Tuning a nanobody against a phage terminase small subunit

The target is a P27 family phage terminase small subunit from Lactobacillaceae: MKSNNLSASPPDYLGGAARYMWRRIVPMLIEQYDVQKLDRTIVESLCINYQIMRLSYESIKEIGTQYETDGGLIKPNPAVSDIDKASKNLRSACDALGMTPKARVDLLDLAEPVDDGKNTMSQLKELMGDE

The starting nanobody, numbered sequentially like the target, is: QVQLVESGGGVVQTGDSLMLSCTVSGHTFIIYAVGWFRQTPRKQREFVAAINIFFGNTIYGNSVKGRFTVSRDNAKNMVYLRMNSLKPEDTAVYFCAVNIHYLSVDPNPEAYDYWGQGTQVTVSS

The two are predicted to dock like this:
């Protein structure tokens, strides 16, 4: 019989944290939520928005919420609005797959690189889980 | 402070291939898209190609479509422009540029926030 399941192999264009998240979460999504090939774009959005969230957090940590241009103008760091948008998009993708808030937090645990430490993941879980 | 460094330029013959690299450094902003533009002394900056860093989709200027390919390295902060079947008309300074604000590819140079210094490509007859 042919399987209609989503492949655990990530699309080639995915990189960084999105690629890691795909590989780590798709087996669970297939088993617990019966994720299929038709759900591919939802899972892509989930992984990419997770990557944007992580990059946005690191940018805010390194730059802060504002930066100074060469001309002395103070501008908002784009990552501030991006972390909010990416968090909402990730929640929307999880909701479309029928996931609970607890399952969403557990999914973030699966995506965390082993050597990245708890600090980054703990802060992401606070954004996604406790609102 | 995003820093962009183009490399791979040089003097080649008509029909040759060349690959340019754009190294994007600076840990301070999200890079959403990278565009390649080119400039000759007598013309306005011409759009060459662009790639979305997250989705990988690409667009090309009409004069290079089918001959040039833009790509990126999934593991590195590098974007490439492979130029095949080069013509004397491709002689120009080639710039890479980055968009830090919008998740889309755009041929308009005003969509790009930071620009590299440029690398010269010269195609001899």
């Amino acid at each position: 019989m042919k399987s209609n399941n989503l492949s655990a192999s990530p699309p080639d264009y995915l990189g960084g944290a999105a690629r890691y998240m795909w590989r780590r979460i798709v087996p669970m999504l297939i088993e617990q939520y019966d994720v299929q090939k038709l759900d591919r774009t939802i899972v892509e959005s989930l992984c990419i928005n997770y990557q944007i969230m992580r990059l946005s957090y690191e940018s805010i940590k390194e730059i802060g919420t504002q930066y100074e241009t060469d001309g002395g103008l103070i501008k908002p760091n784009p990552a501030v609005s991006d972390i909010d948008k990416a968090s909402k998009n990730l929640r929307s993708a999880c909701d479309a797959l029928g996931m609970t808030p607890k399952a969403r937090v557990d999914l973030l645990d699966l995506a965390e690189p082993v050597d990245d430490g708890k600090n980054t993941m703990s802060q992401l879980k606070e954004l996604m889980g406790d609102e | 402070q995003v820093q962009l460094v183009e490399s791979g330029g040089g003097v080649v013959q008509t029909g040759d291939s060349l690959m340019l690299s754009c190294t994007v450094s600076g840990h301070t902003f999200i890079i959403y898209a990278v565009g390649w533009f080119r400039q000759t002394p007598r013309k306005q900056r011409e759009f060459v190609a662009a790639i979305n860093i997250f989705f990988g989709n690409t667009i090309y200027g009409n004069s290079v479509k089918g001959r040039f390919t833009v790509s990126r390295d999934n593991a590195k902060n590098m974007v490439y422009l492979r130029m095949n079947s080069l013509k004397p008309e491709d002689t120009a300074v080639y710039f890479c540029a980055v968009n830090i604000h919008y998740l889309s590819v755009d041929p308009n140079p005003e969509a790009y926030d930071y620009w590299g210094q440029g690398t010269q490509v010269t195609v001899s007859s």

All structures and effects of sequence changes described here are computed predictions, not measurements.

What happens if the binder's CDR1 has phenylalanine 29 changed to tyrosine? Result: predicted binding is reduced. Phe29 lies against the target's Ile63 and Tyr67, whereas the mutant cannot be placed reliably. The added hydroxyl may be too bulky or polar for this greasy spot.

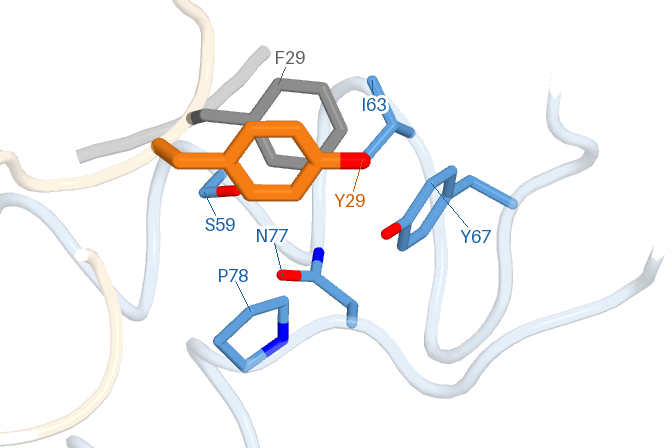
Phenylalanine 29 to tyrosine near the target's Ile63 and Tyr67, with the old side chain gray, the new one orange and target residues blue. The close-ups each come from a single predicted structure, whose polar contacts are dashed; the discussion ignores those that don't recur across predictions.

How does glycine 56 to alanine, in CDR2, fare? Result: computed binding goes up. Gly56 only grazes Tyr13 in a target loop, but alanine's methyl group rests against it, probably filling a small gap. This mutant becomes the working design.

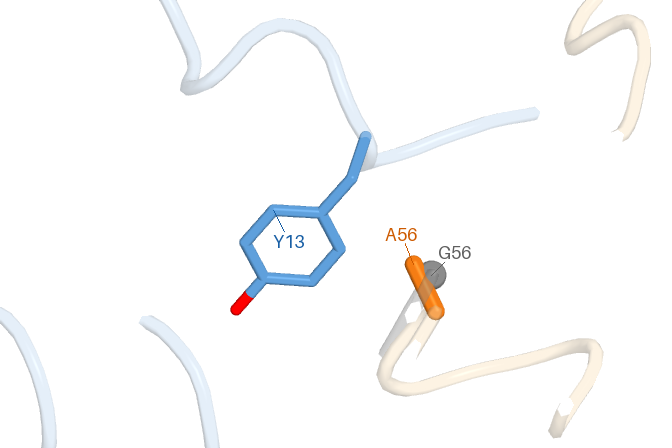
Glycine 56 to alanine beside the target's Tyr13.

What about isoleucine 100 to glutamine in CDR3? Result: a large predicted loss. Ile100 only brushes the target's Tyr67 and Pro78, yet the mutant has no dependable binding position. Such light contact hardly explains the loss, though a polar amide may suit these neighbors poorly.

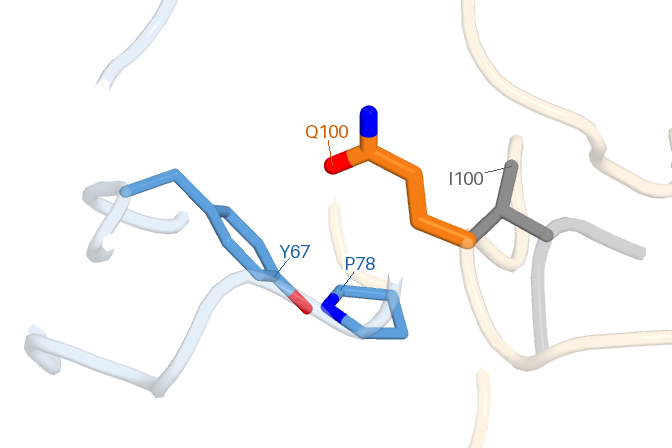
Isoleucine 100 to glutamine near the target's Tyr67 and Pro78.

Can CDR1 take threonine 28 to proline? Result: the change is predicted to be very harmful. Thr28 touches the target's Glu62 and Ile63, and its backbone hydrogen-bonds to Ser59 on the same helix. The mutant's placement is uncertain. Proline lacks a backbone NH and restricts loop shape, and either feature could disrupt this contact.

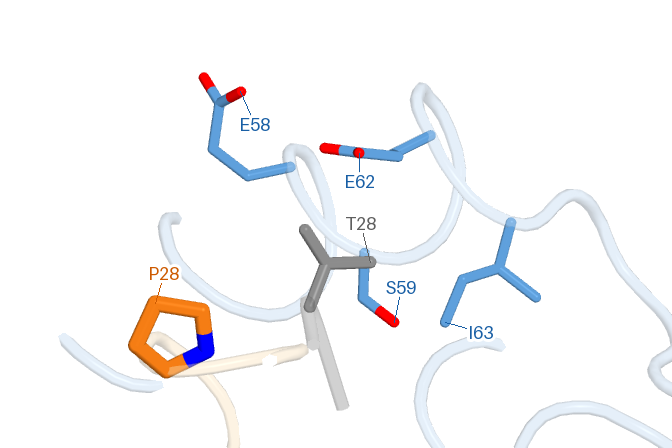
Threonine 28 to proline, laid onto the earlier design's pose, by the target's Ser59, Glu62 and Ile63.

Does isoleucine 30 to leucine, also in CDR1, matter? Result: computed binding goes down sharply. Ile30 nestles against the target's helical Leu55 and Ser56, while the mutant finds no convincing fit. The two side chains are equally large and greasy, so the position of the branch probably matters.

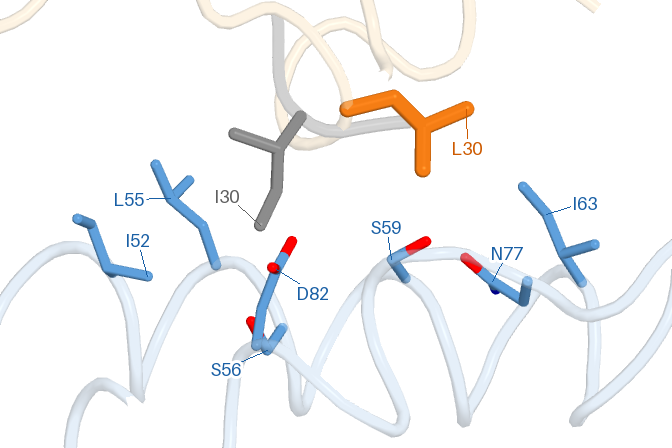
Isoleucine 30 to leucine, laid onto the earlier design's pose, near the target's Leu55 and Ser56.

What does isoleucine 100 to phenylalanine do? Result: predicted binding is greatly reduced. Isoleucine's light touch on the target's Tyr67 and Pro78 gives way to an unreliable complex. Since both an amide and a nonpolar ring fare badly, isoleucine's shape may be what counts, perhaps by supporting CDR3.

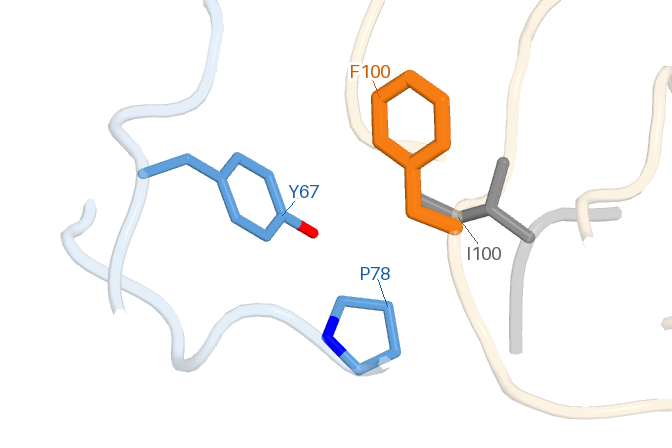
Isoleucine 100 to phenylalanine near the target's Tyr67 and Pro78.

And phenylalanine 29 to leucine? Result: a large predicted gain. Leu29 keeps the contacts with the target's Ile63 and Tyr67, gives up one with Pro78, and the binder shifts. Its Tyr32 now meets the target's Ile52, its Tyr102 hydrogen-bonds to the target's Asn49, and its Ile100 replaces His101 against the target's Pro78. Given the tyrosine result, a smaller nonpolar side chain seems to let the loops settle better. This mutant is the new working design.

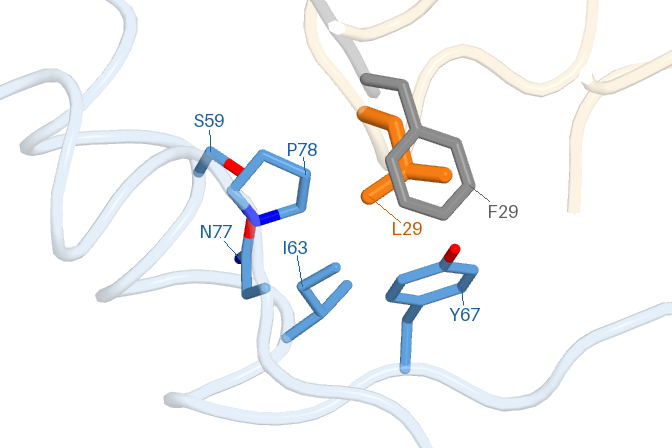
Phenylalanine 29 to leucine near the target's Ile63, Tyr67 and Pro78.

How does CDR2 respond to phenylalanine 55 to valine? Result: computed binding goes down steeply. Phe55 leans on the target's helical Ile48, but valine only skims Ile48 and Tyr13. It is probably too short to cover this hydrophobic surface.

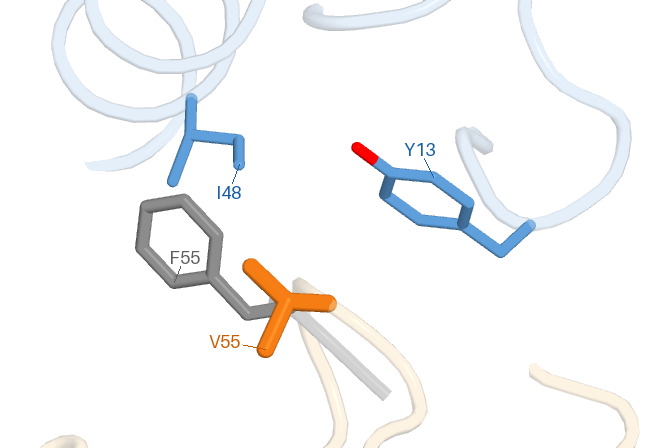
Phenylalanine 55 to valine near the target's Tyr13 and Ile48.

What if valine 34 to tyrosine in CDR1 comes with tyrosine 114 to asparagine in CDR3? Result: the pair is predicted to be very harmful. Val34 has no consistent target contact, Tyr114 lies against the target's Asp70, and the mutant cannot be positioned with confidence. A ring at 34 might crowd the nanobody's interior, or losing one at 114 might matter, but the effects cannot be separated.

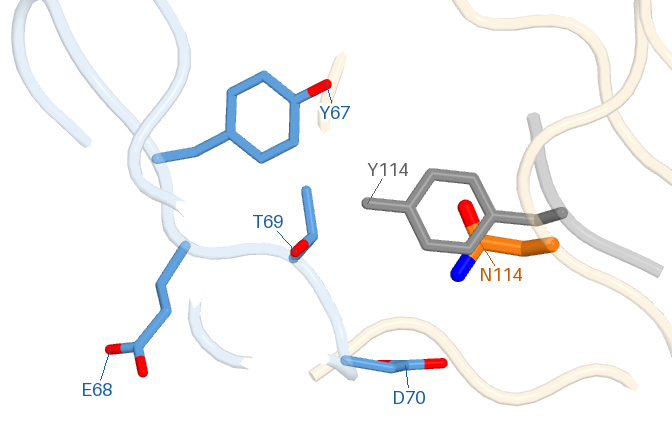
Tyrosine 114 to asparagine near the target's Tyr67 and Asp70.

What follows from tyrosine 102 to arginine in CDR3? Result: predicted binding is reduced. Tyr102 hydrogen-bonds to the target's Asn49 and Asn89 and touches Ile52, Asp82 and Lys85, bridging two helices. Arginine holds no lasting contact. The binder's Tyr32 and Leu103 also leave the target's Ile52, although His101 regains the target's Pro78. A flexible, charged chain seems a poor substitute for a ring with a hydroxyl.

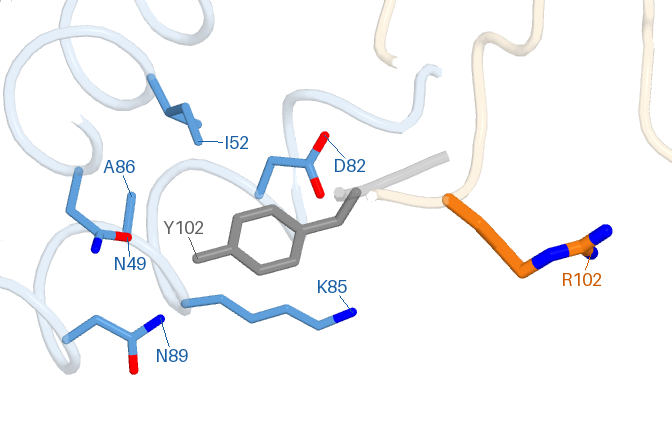
Tyrosine 102 to arginine among the target's Asn49, Ile52, Asp82, Lys85 and Asn89.

How do leucine 103 to lysine and tyrosine 114 to phenylalanine, both in CDR3, fare together? Result: computed binding goes up. Leu103 touches the target's Ile52, whereas lysine has no stable partner. The ring at 114 moves from the target's Asp70 to Tyr67, a plausible match for phenylalanine. The binder's His101 gains the target's Pro78, while its Tyr102 loses Asp82. Neither change can be credited alone, and both enter the working design.

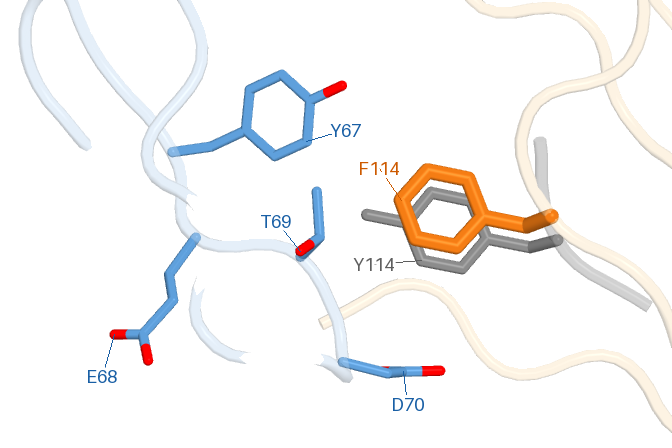
Tyrosine 114 to phenylalanine near the target's Tyr67 and Asp70.

What happens when phenylalanine 55 to valine is combined with tyrosine 102 to arginine? Result: a large predicted loss. Phe55 covers the target's Ile48, and Tyr102 bonds to the target's Asn49 and Asn89 while touching Ile52, Lys85 and Ala86. Without these rings, no trustworthy complex emerges, consistent with each change's earlier effect.

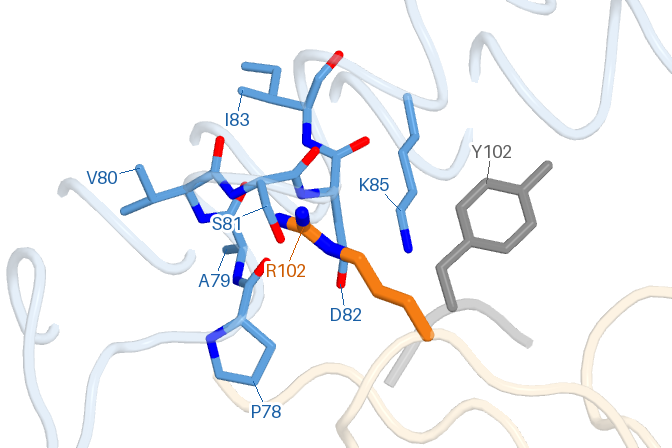
Tyrosine 102 to arginine, laid onto the earlier design's pose, near the target's Asp82 and Lys85.

What does tyrosine 102 to arginine do alone in this working design? Result: predicted binding is greatly reduced. The binder shifts, its Tyr32 loses the target's Ile52, and Arg102 meets the target's Gln123 instead of Asn49 and Asn89. This suggests that tyrosine helps anchor the whole arrangement.

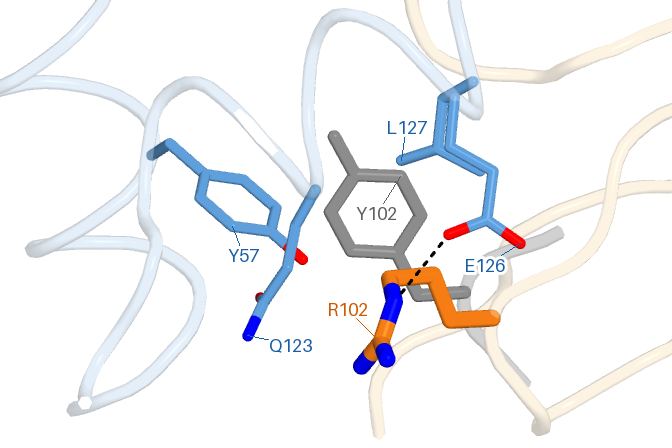
Tyrosine 102 to arginine, with the old binder laid onto the new pose, near the target's Gln123.

And phenylalanine 55 to valine alone? Result: it is predicted to be very harmful here too. Firm contact with the target's Ile48 again fades to a graze of Ile48 and Tyr13. The binder's His101 and Tyr102 also lose the target's Pro78 and Ala86, respectively, so the loosening appears to reach CDR3.

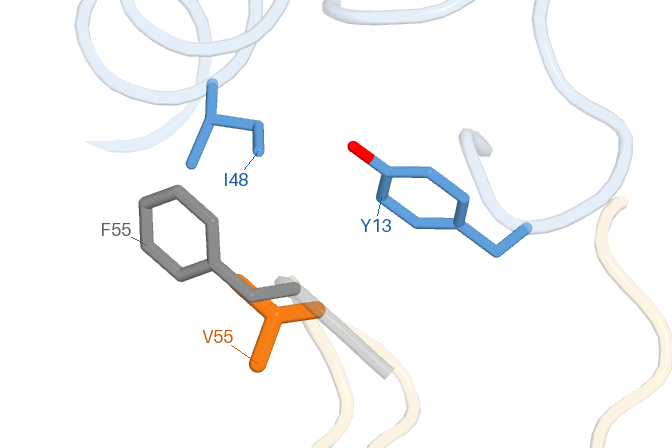
Phenylalanine 55 to valine beside the target's Tyr13 and Ile48.

Can glutamine serve in CDR1, with tyrosine 32 to glutamine? Result: computed binding goes down sharply. Tyr32 rests against the target's Ile52 and Asp82 and hydrogen-bonds to the latter, while the mutant's position is unresolved. Glutamine can form hydrogen bonds but probably lacks the ring's reach and broad surface.

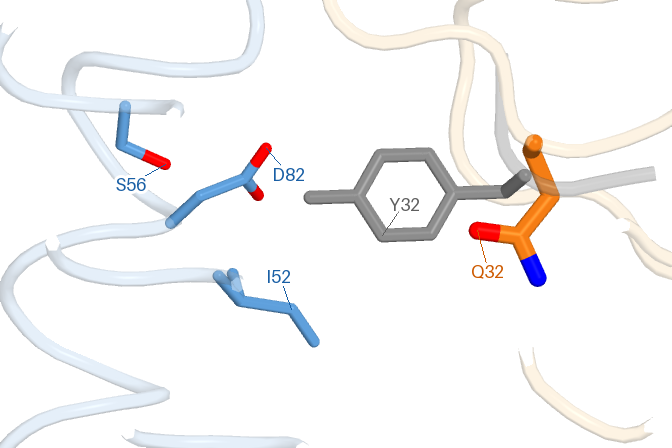
Tyrosine 32 to glutamine near the target's Ile52 and Asp82.

What about tyrosine 32 to glycine? Result: a large predicted loss. Glycine has no side chain to reach the target's Ile52 or Asp82, and the mutant yields no credible complex. Together with glutamine, this suggests the site needs tyrosine's combination of ring and hydroxyl.

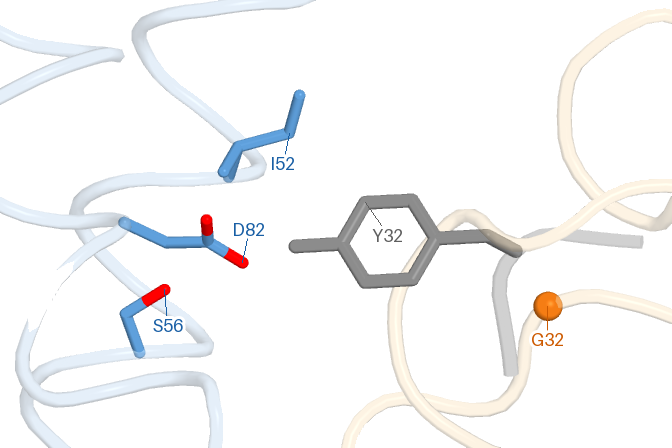
Tyrosine 32 to glycine near the target's Ile52 and Asp82.

The best design overall carries Leu29, Ala56, Lys103 and Phe114. Its predicted binding is greatly improved over the start, and its interface is confidently modelled.

Its sequence is: QVQLVESGGGVVQTGDSLMLSCTVSGHTLIIYAVGWFRQTPRKQREFVAAINIFFANTIYGNSVKGRFTVSRDNAKNMVYLRMNSLKPEDTAVYFCAVNIHYKSVDPNPEAYDFWGQGTQVTVSS

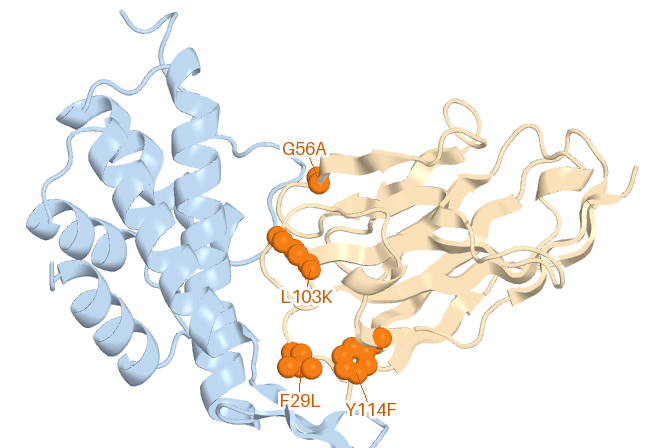
The final complex, with the target pale blue, the binder pale orange and side chains that differ from the start as orange spheres.

The predictions favor a binder that covers the target's helix from Ile48 to Ile63 with well-fitted nonpolar side chains: phenylalanines at binder positions 54 and 55, isoleucine at 30, and leucine rather than a ring at 29. The binder's Thr28 supplies a backbone hydrogen bond to this helix, and its Tyr32 and Tyr102 bridge to the next, bonding to the target's Asp82 and to Asn49 and Asn89, respectively. At the edges, the binder's Ala56 suits the target's Tyr13, and its Ile100 and Phe114 meet the target's Tyr67, though Phe114 is tested only alongside Lys103.

The predictions disfavor replacing either bridging tyrosine with the substitutes tried, shrinking Phe55 or putting proline at 28. They also warn against seemingly safe swaps of the binder's Ile30 and Ile100, where shape appears to matter as much as hydrophobicity.